# Minibinder variants against a DJ-1/PfpI domain-containing protein

The target is a DJ-1/PfpI domain-containing protein from a marine sediment metagenome.

Target sequence: MAKKVLLLIENEFRDEEVIYPYYRFKEAGYDVKVVGPEADKEYKGKFGVVFKSDLSASQISLDDVVALIIPGGNAPDKMRIQKNMVDLVKRASYQQKIIAAICHGGLMLVEADIVRGRKVTGYRSIATDLKNAGGAVSR

Starting binder sequence: MRRYRVRYYEDGSLEVEYEGEPIGFMDGNNRIVVFDSDEPEVAFVVWDALVEYLEYLERRRRR

All structures and outcomes described here are computed predictions, not measurements.

## 1. Arg31 to Lys

With Arg31 changed to Lys, the binder is predicted to bind about as before. Either positive side chain in this loop lies against target Gln96 and Ile98, while the backbone hydrogen bonds to target Ile99. The starting design remains the parent, the best design so far.

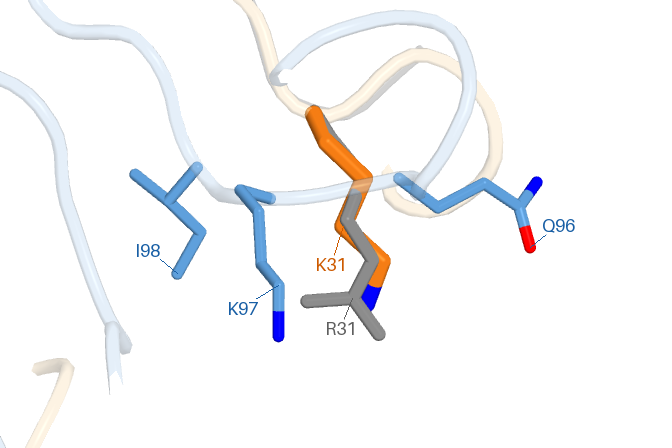
Arg31 to Lys, with the old side chain gray, the new one orange, and target Gln96, Lys97 and Ile98 blue. These views use one predicted model apiece and draw its polar contacts as dashes; only those that persist from model to model count as bonds in the text.

## 2. Asn30 to Asp, Arg31 to Lys, Phe44 to Met

Checked in silico, Asn30 to Asp, Arg31 to Lys and Phe44 to Met look like an upgrade. The negative Asp30 forms a salt bridge with target Arg118 and a hydrogen bond to the backbone of target Lys119. Lys31 keeps the old loop contacts, and Met44 on the helix still meets target Tyr20. The charge pair may help, but its effect is not isolated. All three mutations enter the new parent.

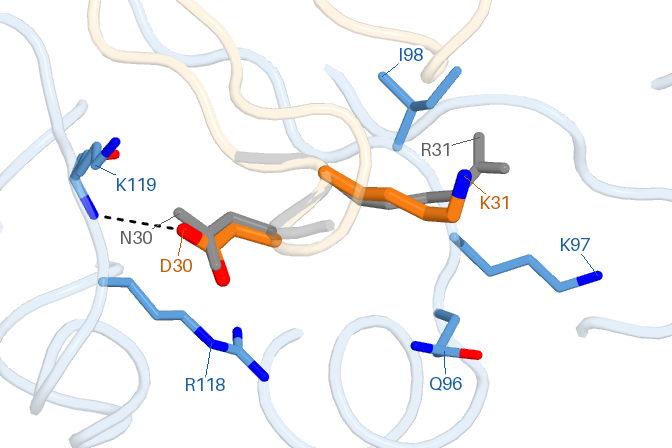
Arg31 to Lys and Asn30 to Asp, with target Gln96, Ile98, Arg118 and Lys119.

## 3. Arg3 to Gly, Pro40 to Val, Ala43 to Leu

In the prediction, Arg3 to Gly, Pro40 to Val and Ala43 to Leu appear to compromise binding severely. Position 3 has no lasting target contact either way. On the helix, Val40 loses proline's faint contact with target Arg14 and Glu16, while the larger Leu43 presses against target Glu17 and Ile102. Crowding or an altered helix could be responsible, and the parent stays.

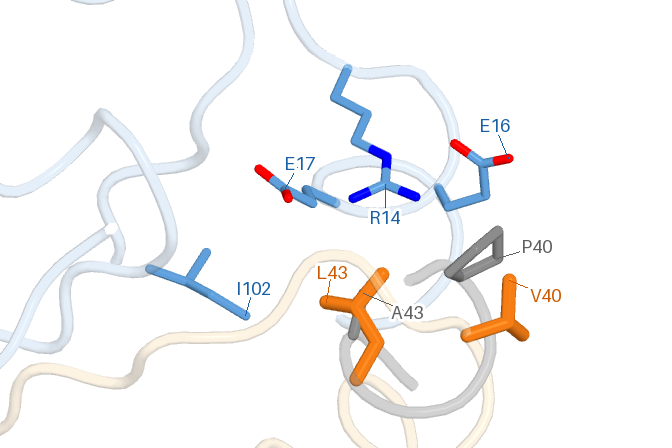
Ala43 to Leu and Pro40 to Val, with target Arg14, Glu16, Glu17 and Ile102.

## 4. Phe25 to Gln, Val33 to Ile, Asp36 to Ala

Given Phe25 to Gln, Val33 to Ile and Asp36 to Ala, the binder is expected to bind much like the parent. Gln25 trades packing against target Lys119 for a hydrogen bond to target Ser138, perhaps an even exchange. Ile33 preserves the strand's backbone pairing with target Ile99 and Ala101, and Ala36 still touches target Tyr123. None is carried forward.

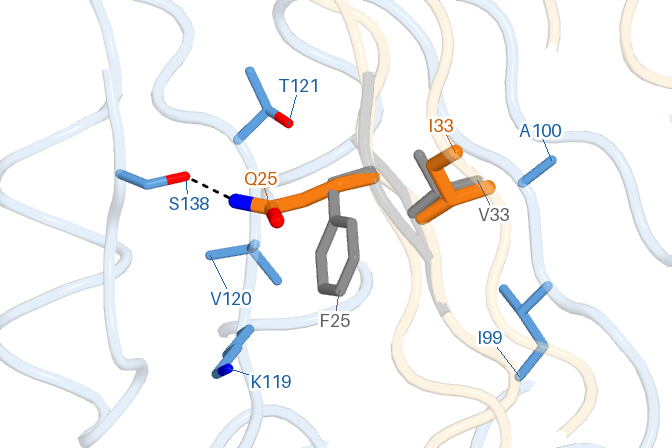
Val33 to Ile and Phe25 to Gln, with target Ile99, Ala100, Lys119, Thr121 and Ser138.

## 5. Trp47 to Leu

Modelled on the parent, Trp47 to Leu looks like a major downgrade. From the binder's helix, tryptophan reaches a hydrophobic patch formed by target Tyr20, Pro21, Phe25, Ile69 and Ile102. Leucine no longer reaches target Phe25 or Ile69 and probably leaves the space underfilled. Trp47 stays.

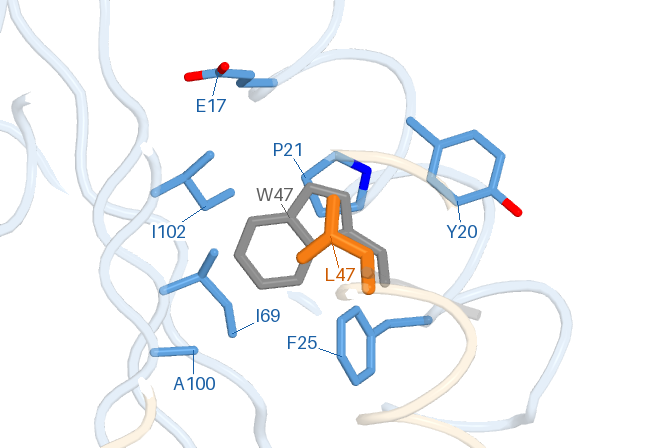
Trp47 to Leu, with target Tyr20, Pro21, Phe25, Ile69 and Ile102.

## 6. Ile32 to Gln, Pro40 to Lys, Arg62 to His

Together, Ile32 to Gln, Pro40 to Lys and Arg62 to His appear to weaken predicted binding. The strand residue Ile32 nestles among target Ile99, Val115, Arg118 and Val120. Glutamine instead touches target Leu109 and hydrogen bonds to the backbone of target Ile114. Lys40 only grazes target Glu16, and position 62 makes no stable contact. Lost hydrophobic packing or the lost proline could explain the result, and the parent is unchanged.

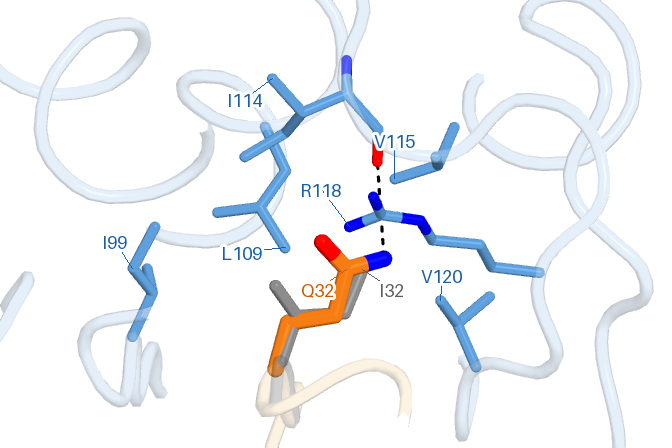
Ile32 to Gln, with target Ile99, Leu109, Ile114, Val115, Arg118 and Val120.

## 7. Lys31 to Arg

With Lys31 returned to Arg, the binder is predicted to bind less readily. Arginine keeps lysine's contacts and adds one with target Lys97, so the contacts do not explain the decline. Lys31 is kept, as it seems to matter alongside Asp30 and Met44 despite being neutral in the starting design.

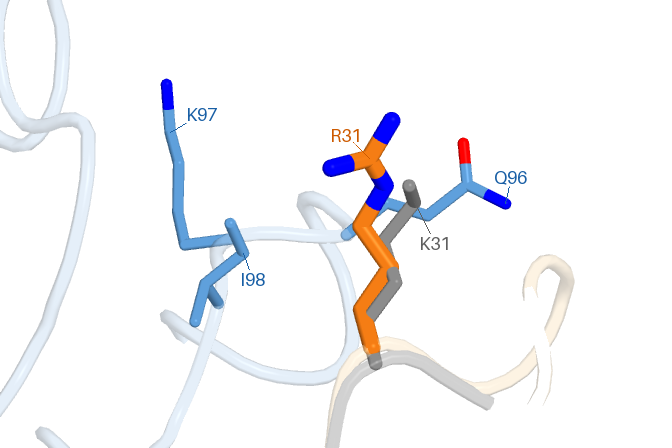
Lys31 to Arg, with target Gln96, Lys97 and Ile98.

## 8. Phe25 to Leu

In silico, Phe25 to Leu on the binder looks like a downgrade. The strand's backbone hydrogen bond to target Thr121 survives, but packing against target Lys119 disappears. Unlike glutamine in variant 4, leucine offers no side-chain hydrogen bond in exchange, which may explain the cost. The parent keeps Phe25.

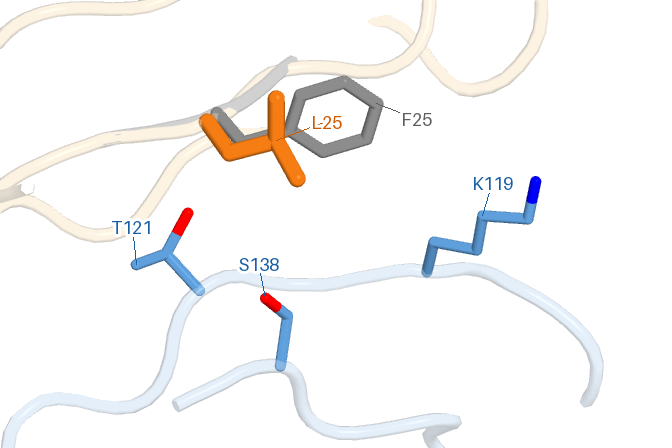
Binder Phe25 to Leu, with target Lys119, Thr121 and Ser138.

## 9. Ile32 to Tyr

By the calculation, Ile32 to Tyr appears to impair binding greatly. Tyrosine hydrogen bonds to target Ser93 and the backbone of target Ile114, but gives up target Val115 and Val120. Further along the strand, binder Val34 and Phe35 lose their packing against target Gly106 and Ile102, suggesting that the bulky ring shifts the strand. Ile32 stays.

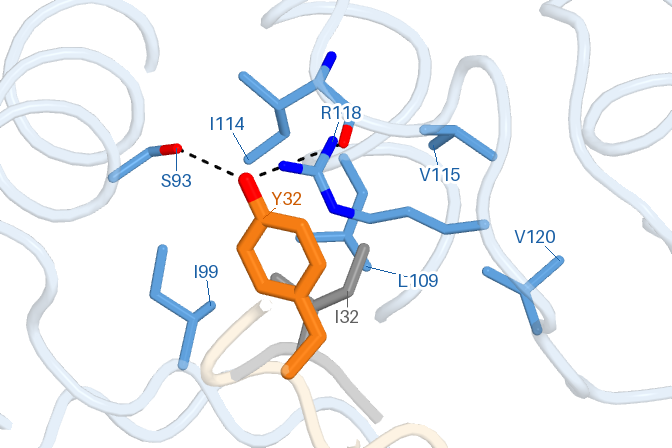
Ile32 to Tyr, with target Ser93, Ile99, Ile114, Val115, Arg118 and Val120.

## 10. Val33 to Pro, Val34 to Ile, Leu50 to Ile

Carrying Val33 to Pro, Val34 to Ile and Leu50 to Ile, the binder is predicted to bind far less readily. It cannot be placed reliably on the target, so its new contacts are unknown. In the parent, Val33 pairs with the backbone of target Ile99 and Ala101, Val34 meets target Gly106, and Leu50 meets target Phe25. Proline lacks the amide hydrogen needed for full strand pairing, making it the likeliest cause, though it is not tested alone. All three are dropped.

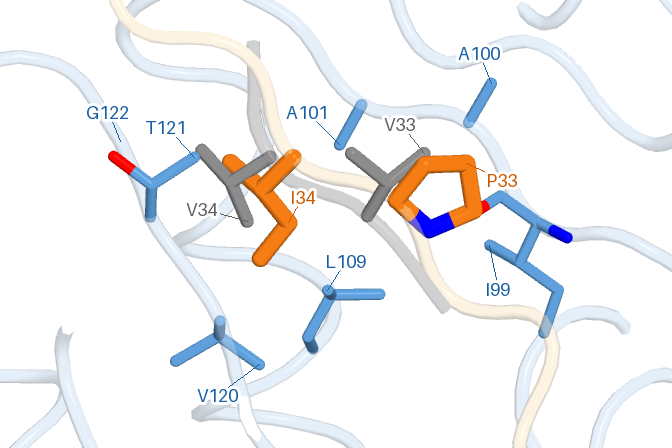
Val34 to Ile and Val33 to Pro, with target Ile99, Ala100, Ala101, Val120 and Thr121.

## 11. Ile23 to Gln

Checked computationally, Ile23 to Gln looks like a large downgrade. Both residues merely brush target Thr121, yet binder Phe25 loses its hydrogen bond to that residue, and binder Ile32 slips from target Val115 and Val120. Isoleucine may help hold the binder's own strands in position, and it is retained.

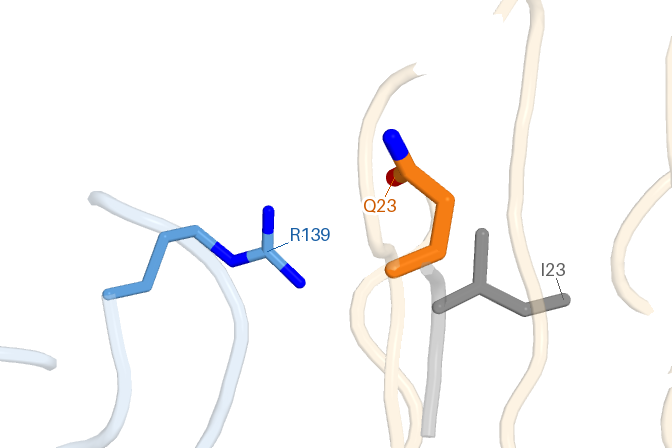
Ile23 to Gln, with target Arg139.

## 12. Phe25 to Tyr

In the model, Phe25 to Tyr on the binder appears to be neutral. The ring still rests against target Lys119 and the backbone still bonds to target Thr121, while the added hydroxyl gains no target partner. The parent is unchanged.

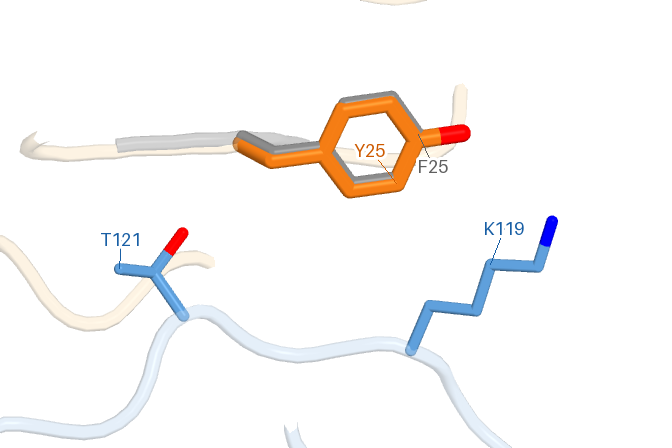
Binder Phe25 to Tyr, with target Lys119 and Thr121.

## 13. Ser37 to Ala

With Ser37 changed to Ala, the binder is predicted to bind more readily. This loop position sits against target Ile102 in both designs, and a methyl group plausibly suits that hydrophobic neighbor better than a hydroxyl does. A close approach between positive charges, binder Arg61 and target Lys3, also disappears. This variant becomes the parent.

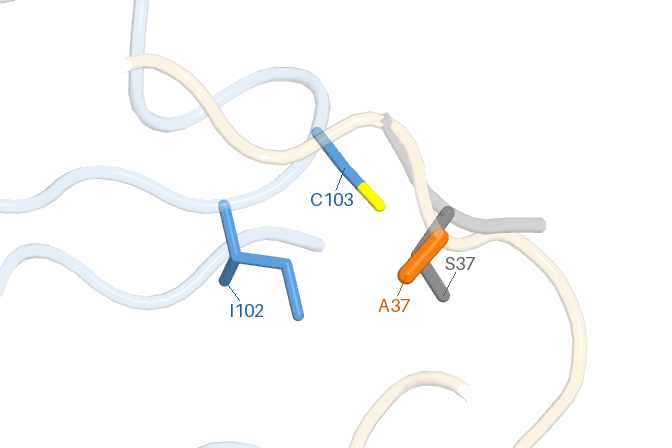
Ser37 to Ala, with target Ile102 and Cys103.

## 14. Pro22 to Glu, Pro40 to Val, Met44 to Leu

Modelled together, Pro22 to Glu, Pro40 to Val and Met44 to Leu look like a downgrade. Where Pro22 only skims target Arg139, Glu22 hydrogen bonds to target Thr121, Ser138 and Arg139. Val40 and Leu44 retain contact with target Glu16 and Tyr20, respectively. However, binder Asp30 loses its bond to target Lys119, and binder Arg61 again nears target Lys3. This variant cannot show which mutation is responsible, and none is kept.

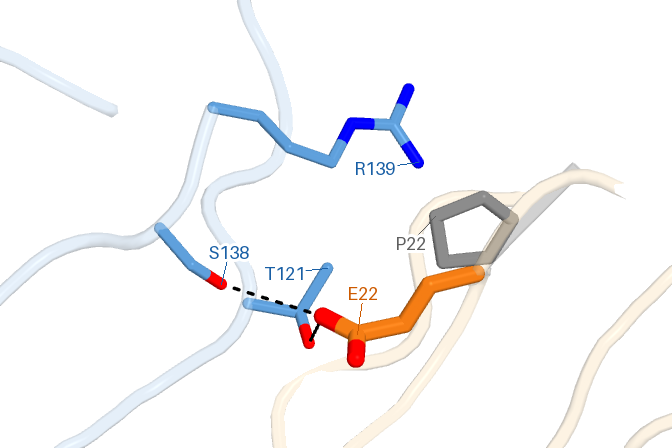
Pro22 to Glu, with target Thr121, Ser138 and Arg139.

## 15. Pro22 to Glu, Phe25 to Gln, Asp48 to Asn

As computed, Pro22 to Glu, Phe25 to Gln and Asp48 to Asn appear to be neutral overall. Glu22 makes the same hydrogen bonds as in variant 14, and Gln25 adds one to the backbone of target Lys119. On the helix, uncharged Asn48 replaces the salt bridge to target Arg24 with a hydrogen bond and loses target Tyr20. Gains and losses may cancel, and the parent stays.

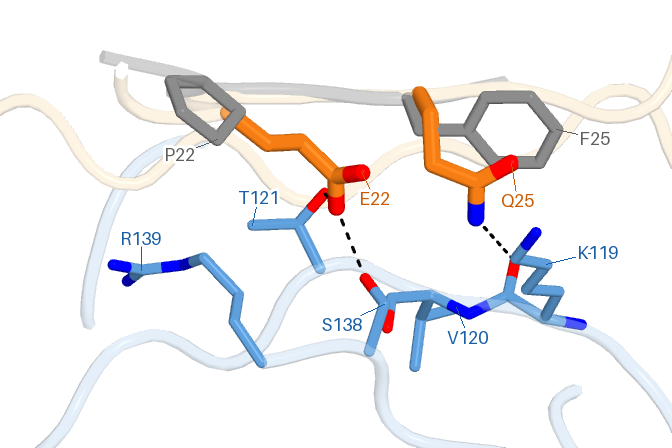
Binder Phe25 to Gln and Pro22 to Glu, with target Lys119, Thr121, Ser138 and Arg139.

## 16. Pro40 to Val

With Pro40 changed to Val, the binder is expected to bind much less readily. Both residues touch target Glu16, so the contacts offer no explanation. Proline often suits the start of a helix and may set the local backbone shape here. The mutation could therefore have contributed to the declines in variants 3 and 14. Pro40 is kept.

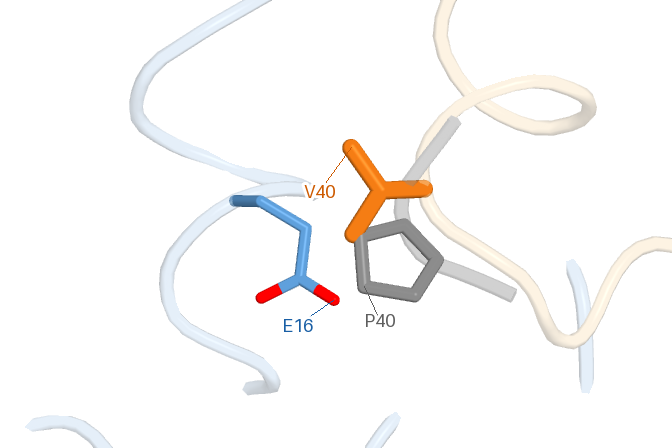
Pro40 to Val, with target Glu16.

## 17. Ile23 to Leu, Lys31 to Arg, Phe35 to Met

Checked in silico, Ile23 to Leu, Lys31 to Arg and Phe35 to Met look like a steep downgrade. Met35 keeps the backbone pairing with target Ala101 and Cys103 but loses the ring's contact with target Ile102. Positions 23 and 31 keep their contacts, while binder Phe25 and Asp30 lose hydrogen bonds to target Thr121 and Lys119. Given variants 7 and 11, any of the three mutations could contribute, and none is adopted.

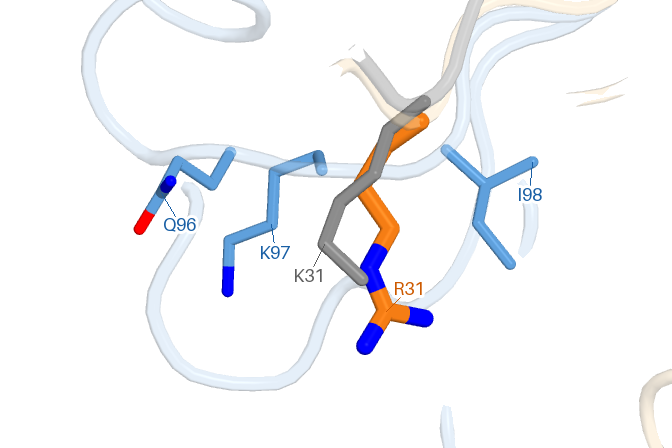
Lys31 to Arg, with target Gln96, Lys97 and Ile98.

## The final design

The best design overall is variant 13, which carries Asn30 to Asp, Arg31 to Lys, Ser37 to Ala and Phe44 to Met. It is predicted to bind better than the starting design, and its interface is modelled with confidence.

Final binder sequence: MRRYRVRYYEDGSLEVEYEGEPIGFMDGNDKIVVFDADEPEVAMVVWDALVEYLEYLERRRRR

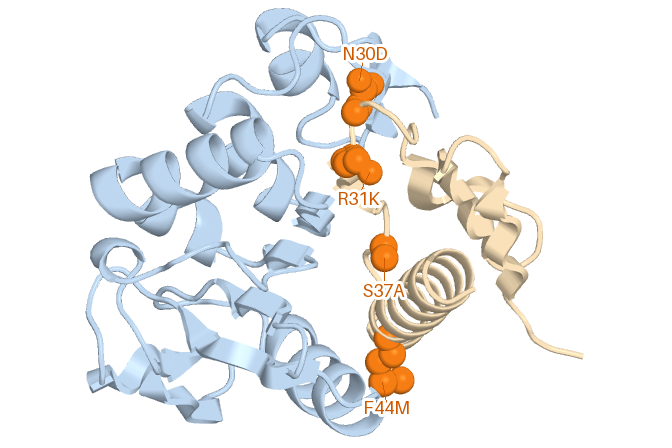
The final complex, with the target pale blue, the binder pale orange and the side chains that differ from the start as orange spheres.

## What this target wants from a binder

The predictions favor a binder whose backbone at positions 31, 33 and 35 pairs with target Ile99, Ala101 and Cys103, surrounded by well-fitted hydrophobic side chains. They prefer a compact aliphatic residue at 32 and a large aromatic one, Trp47, on the helix. Next to target Ile102, they favor a small nonpolar residue at 37 and possibly the ring of Phe35.

Among the binder's polar residues, Lys31 is preferred to Arg once Asp30 and Met44 are present. Acids at 30 and 48 complement target Arg118 and Arg24, although neither is tested alone and the Asp30 salt bridge is absent from the final model. Binder position 25 accepts Phe or Tyr, and Gln in the combinations tried, but fares worse with Leu.

The predictions argue against shrinking Trp47, placing a bulky or polar residue at 32 and, probably, putting proline in the pairing strand. They also favor keeping binder Ile23 and Pro40, where single mutations are very costly despite little direct contact with the target.